Shaping a nanobody against an octopus SUI1 domain protein

The target is a SUI1 domain-containing protein from Octopus bimaculoides: MVGKGDEKPGLEEIEEEKKRQIRVGRDVVKAKKKTKALGLKLSTATRGKMQRVAIVAGIATYDIELKEARKYFGTSFSCGSSVTADEIVIQRDVKDELFDIIVEKWLQIGEDNIDDLGEQK

The starting binder is a nanobody: QVQLVESGGALVQPGGSLRLSCAASGFDSGDYPVRWYRQAPGKEREWVAGMMMIDGRTSYEDSVKGRFTISRDDARNTVYLQMNSLKPEDTAVYYCNVYPSRSYWGQGTQVTVSS

Predicted complex (target, then binder):
Amino acid sequence: MVGKGDEKPGLEEIEEEKKRQIRVGRDVVKAKKKTKALGLKLSTATRGKMQRVAIVAGIATYDIELKEARKYFGTSFSCGSSVTADEIVIQRDVKDELFDIIVEKWLQIGEDNIDDLGEQK
Amino acid sequence: QVQLVESGGALVQPGGSLRLSCAASGFDSGDYPVRWYRQAPGKEREWVAGMMMIDGRTSYEDSVKGRFTISRDDARNTVYLQMNSLKPEDTAVYYCNVYPSRSYWGQGTQVTVSS
């Protein structure tokens, strides 16, 4: 099970959580407060007549510049890509291929951090 | 068969040092990222550090930057995590991970930092 979100401001809450984890191992460790989840979500969608796209959400939770990621995906798949809000839309049905190129590019993102949402509207 | 075996975990005092090893077997030596994760009891597993083997590029989570260093011995197909200036909050089970076509994890090695 992949945990989400350590991109958060409250250091004091993190220290409290760690202190409870150190006791002799009898107590269940308290989940730290999660105000922003780390993680990528991959999905596909259909645009127009049969145009399939792949969608990547959550790149910004890893402090990665969205335009850098957009360029990388466009180059990797030799296709158009764009940024909309905090999502990157890739003009090819390449969701499954995205797993490999993401973990190849960003060391802080592993397979456990990528959630496949399947087809979206 | 891909296998990863972590070792080197121990009980140490705050300020101490440890070197963890991740011995890999059963897959082609080629470029593959190697990542270290840790999980404290009741917490989510968190990424700690990683190394891109093709170019040697490394990256570290902010709380360990400057204290932890990844290195590799190509002849032994082993990656190391040198941990210096250890703190109680570094207490966790440490795992290494590779993703050649799917994730492979070791069983983990326990690091405990306590006075």

The site runs from target F99 to D112, with helical residues on either side of a loop spanning W106 to G110. All structures here are computed, so every effect on binding is a prediction rather than a measurement. Numbering is sequential along each chain, not by an antibody scheme.

At the start, binder R35 in CDR1 hydrogen-bonds to the backbone of target V103, W106, L107 and I109. Binder W47, M52 and S59 gather around target L107, and binder R57 bonds to the backbone of target K105. In CDR3, Y99 and S103 meet target E111. Each variant carries mutations made on the best nanobody so far, called the template.

What happens with P to R at position 33 and M to R at position 51? The pair is predicted to destabilize the complex. Both original residues, in CDR1 and CDR2 respectively, only graze the patch around target L107, and the variant has no reliable pose. Two long, charged side chains may be hard to accommodate near that leucine.

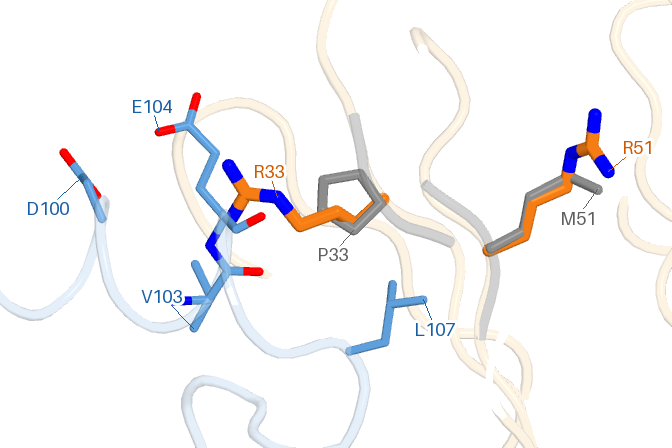
Arginines at binder positions 33 and 51, overlaid on the template pose near target D100, V103, E104 and L107, with old side chains gray, new ones orange and target residues blue. Here and below, any dashes link polar atoms that lie close in one sampled model; a bond that most other predictions lack is treated as absent in the text.

How about R to Y at position 57 with Y to R at position 99? This exchange is also predicted to destabilize the complex, and its binding geometry is uncertain. It replaces the arginine bonded to target K105 and the ring resting on target V103 and E111. Either loss could matter.

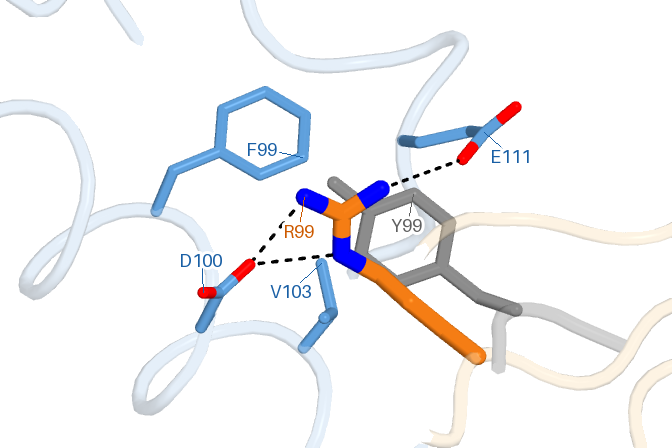
Y to R at position 99, with target F99, D100, V103 and E111.

What do S to L at position 59 and S to A at position 103 do? Predicted stability is about the same, so the template stays. In a shifted pose, the leucine reaches target Q108 as well as L107, while the alanine touches target E111 without serine's hydrogen bond. The effects may cancel, or both may be small.

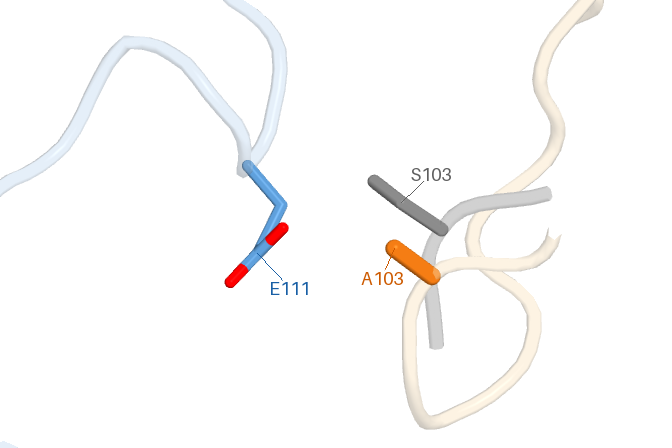
S to A at position 103, beside target E111.

What comes of G to V at position 50 and M to Y at position 51? Together they are predicted to destabilize the complex. These CDR2 positions originally just brush target L107, and no dependable pose emerges after the change. Added bulk may crowd the neighboring residues that hold the leucine.

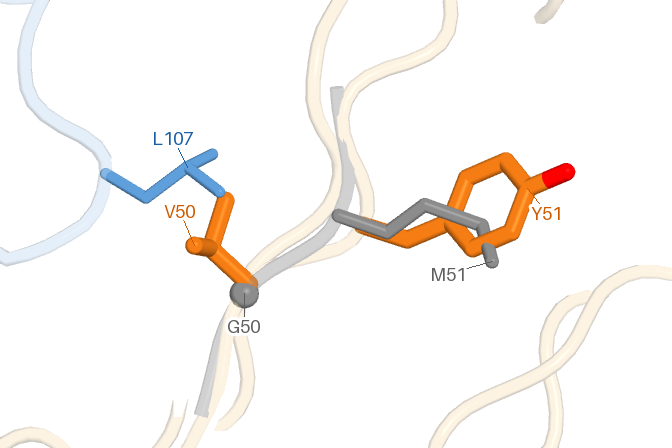
G to V at position 50 and M to Y at position 51, overlaid on the template pose near target L107.

What does M to N at position 52 do alone? It is predicted to stabilize the complex greatly, and this variant becomes the template. Methionine lies against target E104 and L107, whereas asparagine hydrogen-bonds to the E104 backbone. The pose shifts, and binder S103 loses its bond to target E111. A short amide plausibly suits the end of a helix, where backbone carbonyls often lack partners.

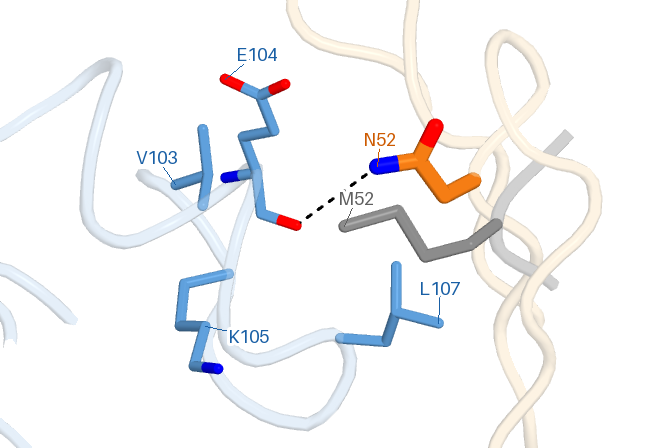
M to N at position 52, with target V103, E104, K105 and L107.

How does this template take G to T at position 50 and R to Y at position 57? The prediction is a strongly destabilized complex, with no trustworthy pose. Binder R57 now bonds to the backbone of both target E104 and K105, which tyrosine is unlikely to reproduce. Threonine also adds a branched side chain near target L107, so the blame cannot be assigned.

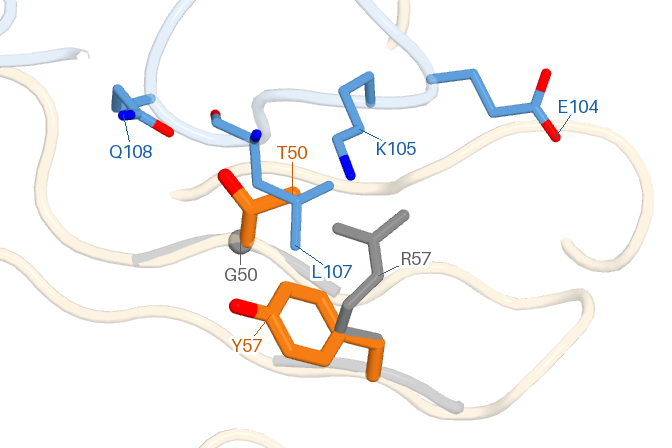
R to Y at position 57 and G to T at position 50, overlaid on the template pose near target E104, K105, L107 and Q108.

What about D to T at position 28? Predicted stability hardly moves, and the mutation is not kept. Neither residue at this CDR1 position makes lasting contact with the target, although the pose shifts and binder S103 regains its bond to target E111.

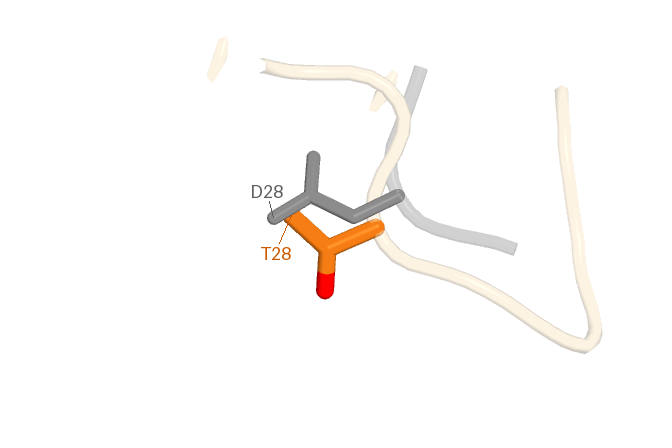
D to T at position 28, with no target residue close enough to draw.

And D to T at position 28 together with Y to R at position 32? This pair is predicted to stabilize the complex greatly, and both mutations join N52 in the template. Neither position touches the target steadily, but the pose shifts. Binder Y99 gains packing and a hydrogen bond with target D100, and the backbone of binder S101 bonds to target E111, while binder P33 leaves target L107.

Since the threonine alone changes little, the arginine appears to drive the gain, at least in its company. It may reshape the nearby loops or favor this acidic site through its charge, but no direct contact explains the effect.

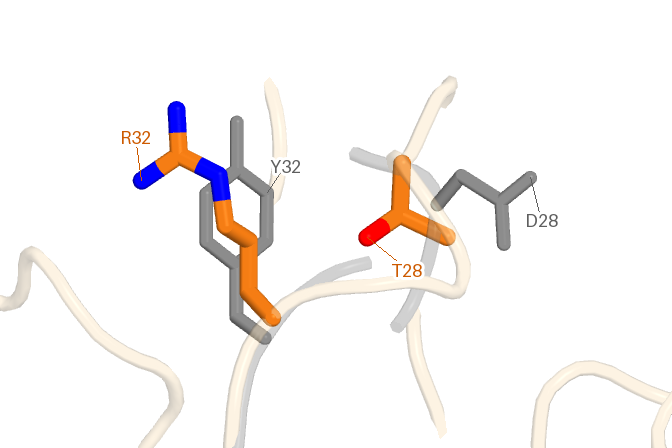
Y to R at position 32 and D to T at position 28, with no target residue close enough to draw.

What follows from M to V at position 51 and S to Y at position 101? The variant is predicted to destabilize the complex. In CDR3, tyrosine keeps the backbone bond to target E111 and trades serine's side-chain bond for packing and a bond to the target D112 backbone. As the pose shifts, binder R102 gains a salt bridge to target E111, and binder N52 slips off target L107. Valine, like methionine, only skims that leucine. With gains as well as losses, the contacts do not clearly explain the result.

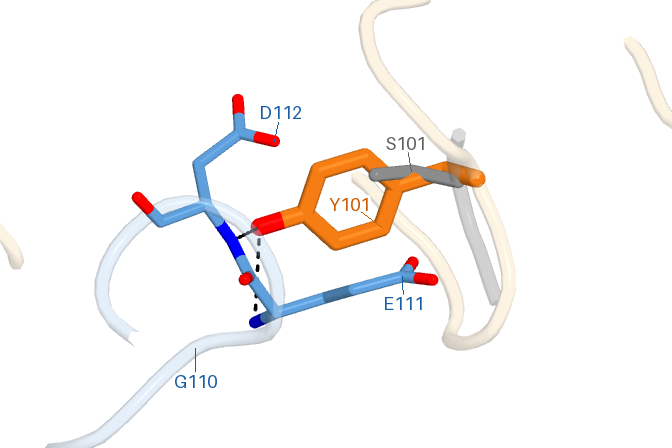
S to Y at position 101, with the template overlaid on the new pose near target G110, E111 and D112.

How do N to K at position 52 and P to Y at position 100 fare? They are predicted to destabilize the complex severely. Lysine keeps the bond to the target E104 backbone but lacks the one asparagine now makes to its side chain, and tyrosine finds no steady partner. Despite some new contacts elsewhere, binder R57 loses its bonds to the target backbone, and the binder S101 backbone lets go of target E111. Lysine may disturb R57, or removing proline may loosen CDR3.

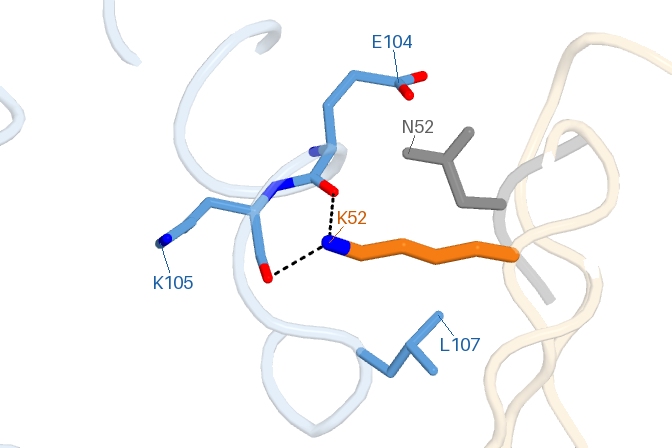
N to K at position 52, with target E104, K105 and L107.

What is the effect of G to S at position 50 with S to V at position 101? A large destabilization is predicted, and the binder cannot be placed with confidence. Valine has no hydroxyl to bond with target E111, and even serine may be too large at the glycine near target L107.

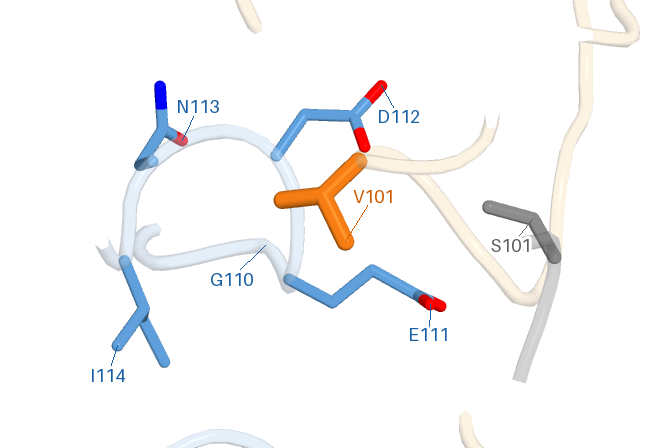
S to V at position 101, overlaid on the template pose near target G110 through I114.

What about R to K at position 35 and S to D at position 101? These are predicted to destabilize the complex sharply, leaving no reliable pose. Lysine keeps the charge but lacks the flat guanidinium group suited to bonding the backbone of target V103, L107 and I109 at once. Aspartate, meanwhile, may be repelled by target E111.

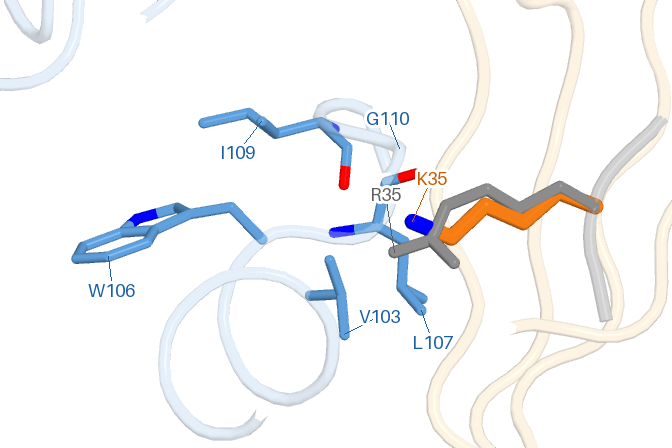
R to K at position 35, overlaid on the template pose near target V103, W106, L107, I109 and G110.

What does Y to N at position 99 do? On its own, it is predicted to destabilize the complex greatly. Tyrosine lies across target D100, V103 and E111 and hydrogen-bonds to D100, while asparagine scarcely reaches E111. Binder S103 and W105 also lose their bonds to target D112. The ring seems to supply a reach and surface that a small amide cannot.

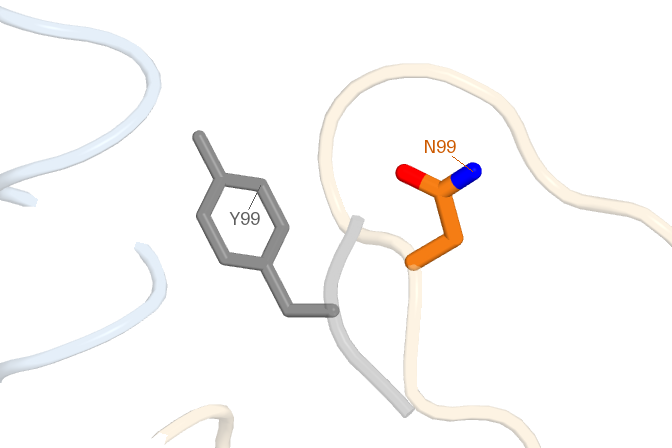
Y to N at position 99, with the template overlaid on the new pose.

And R to N at position 35? Here too the complex is predicted to be heavily destabilized, with no credible pose. Arginine bonds along the target backbone and rests against target L107 and G110, a span probably beyond asparagine. This single mutation isolates the importance of binder R35.

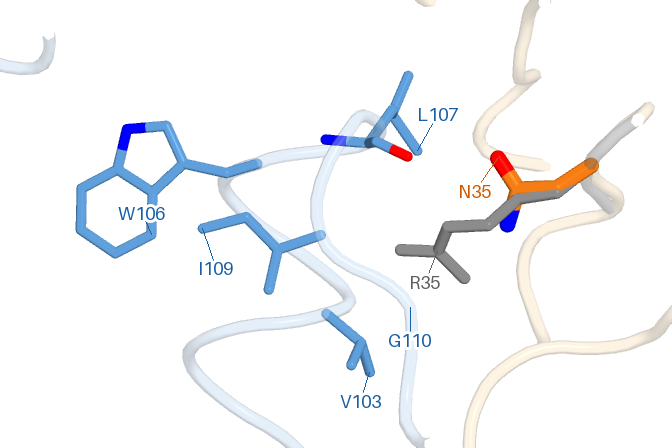
R to N at position 35, overlaid on the template pose near target V103, W106, L107, I109 and G110.

How does P to Y at position 33 turn out? It is predicted to destabilize the complex strongly. Tyrosine adds target V103 to proline's contact with target E104, but binder N52 loses its bond to the E104 backbone and its contact with target L107. Binder R57 picks up that leucine but drops its bond to target K105. The larger ring appears to gain packing at the expense of CDR2's hydrogen bonds.

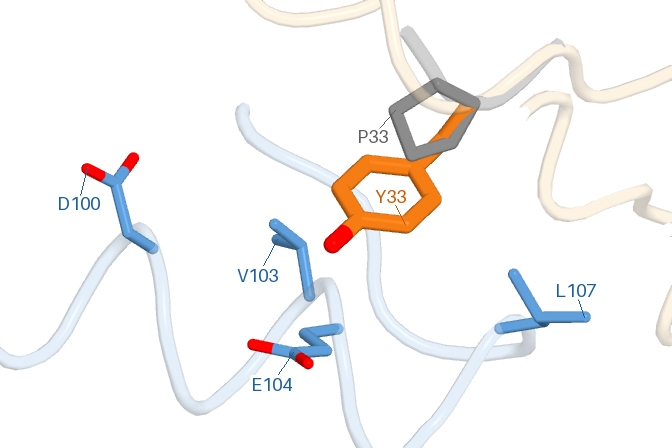
P to Y at position 33, with the template overlaid on the new pose near target D100, V103, E104 and L107.

What happens with R to K at position 102? Predicted stability is essentially unchanged, and the template stays. This CDR3 residue bonds to target E111 through its own backbone, as lysine also does. The pose shifts and binder N52 loses touch with target L107, at no evident cost.

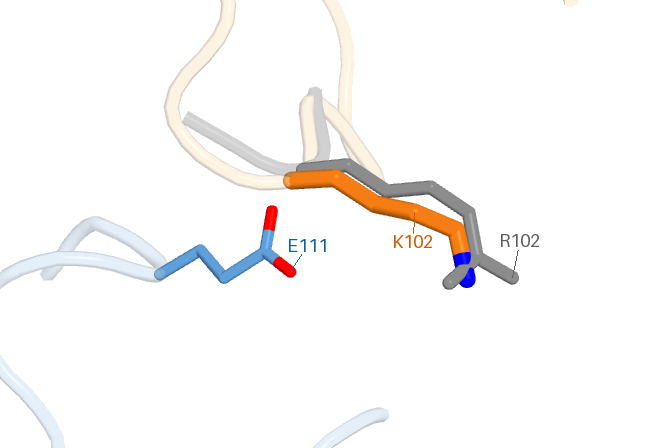
R to K at position 102, with the template overlaid on the new pose near target E111.

What comes of R to N at position 35 with S to R at position 103? The pair is predicted to destabilize the complex greatly, and no dependable pose forms. It replaces both the arginine on the target loop and the serine bonded to target D112. The first mutation is already damaging alone, and an arginine in CDR3 evidently does not compensate.

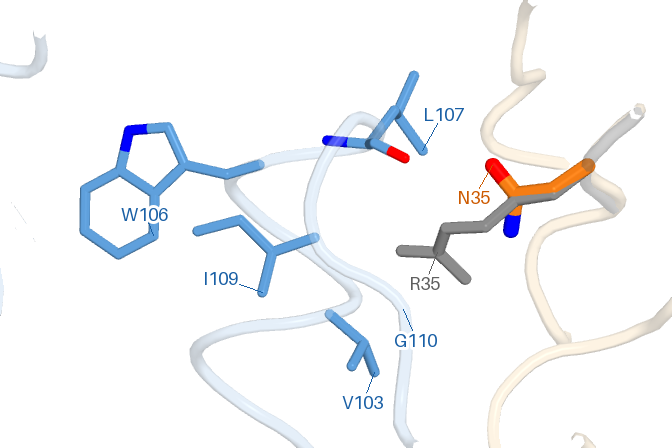
R to N at position 35 in this variant, overlaid on the template pose near target V103, W106, L107, I109 and G110.

How about G to I at position 50 and N to V at position 52? The predicted result is a severely destabilized complex of uncertain geometry. Valine cannot make asparagine's side-chain hydrogen bonds to target E104, and isoleucine may crowd target L107 where glycine leaves room.

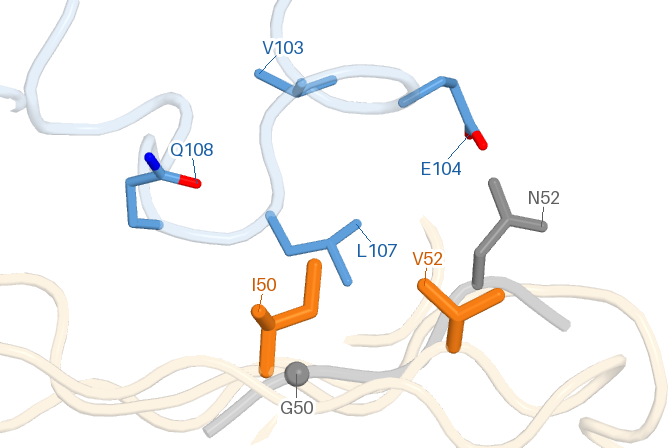
N to V at position 52 and G to I at position 50, with target V103, E104, L107 and Q108.

What does R to Y at position 102 do? The complex is predicted to be about as stable as before, so the mutation is not kept. The binder's backbone bond to target E111 persists, as it does with lysine, suggesting that this side chain and its charge matter little.

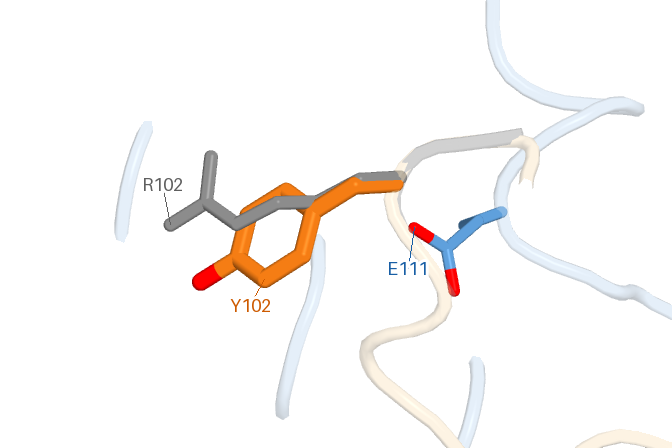
R to Y at position 102, with the template overlaid on the new pose near target E111.

The best design overall carries D to T at position 28, Y to R at position 32 and M to N at position 52. Its interface is modeled with confidence, and its complex is predicted to be far more stable than the starting one.

Its sequence is: QVQLVESGGALVQPGGSLRLSCAASGFTSGDRPVRWYRQAPGKEREWVAGMNMIDGRTSYEDSVKGRFTISRDDARNTVYLQMNSLKPEDTAVYYCNVYPSRSYWGQGTQVTVSS

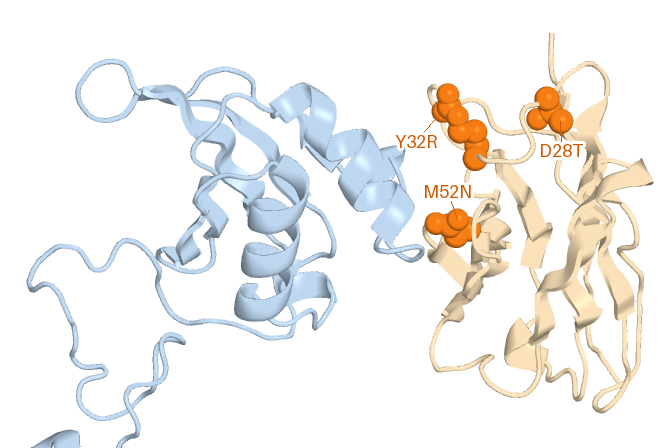
The whole final complex, with the target pale blue, the binder pale orange and the side chains that differ from the start as orange spheres.

Against this target, the predictions favor a binder that hydrogen-bonds to exposed backbone while surrounding target L107. That means arginine at binder position 35 for the loop, and a short amide at 52 for target E104. Binder R57 adds bonds to the backbone of target E104 and K105, while binder W47 and S59 flank the leucine, although their separate contributions are untested.

On the acidic side of the site, the predictions favor tyrosine at binder position 99 across target D100, V103 and E111, with binder S101, S103 and W105 offering hydrogen bonds to target E111 and D112. Binder position 102 works through its backbone and accepts arginine, lysine or tyrosine. Arginine at 32, alongside threonine at 28, is favored without any steady contact.

The predictions argue against shortening binder R35 or Y99 and against bulk at position 33. Keeping binder G50, M51 and S101 is the cautious choice, since every variant that changes them fares worse, though always with a second mutation present. Extra packing appears to be a poor trade when it costs the hydrogen bonds to the target's backbone.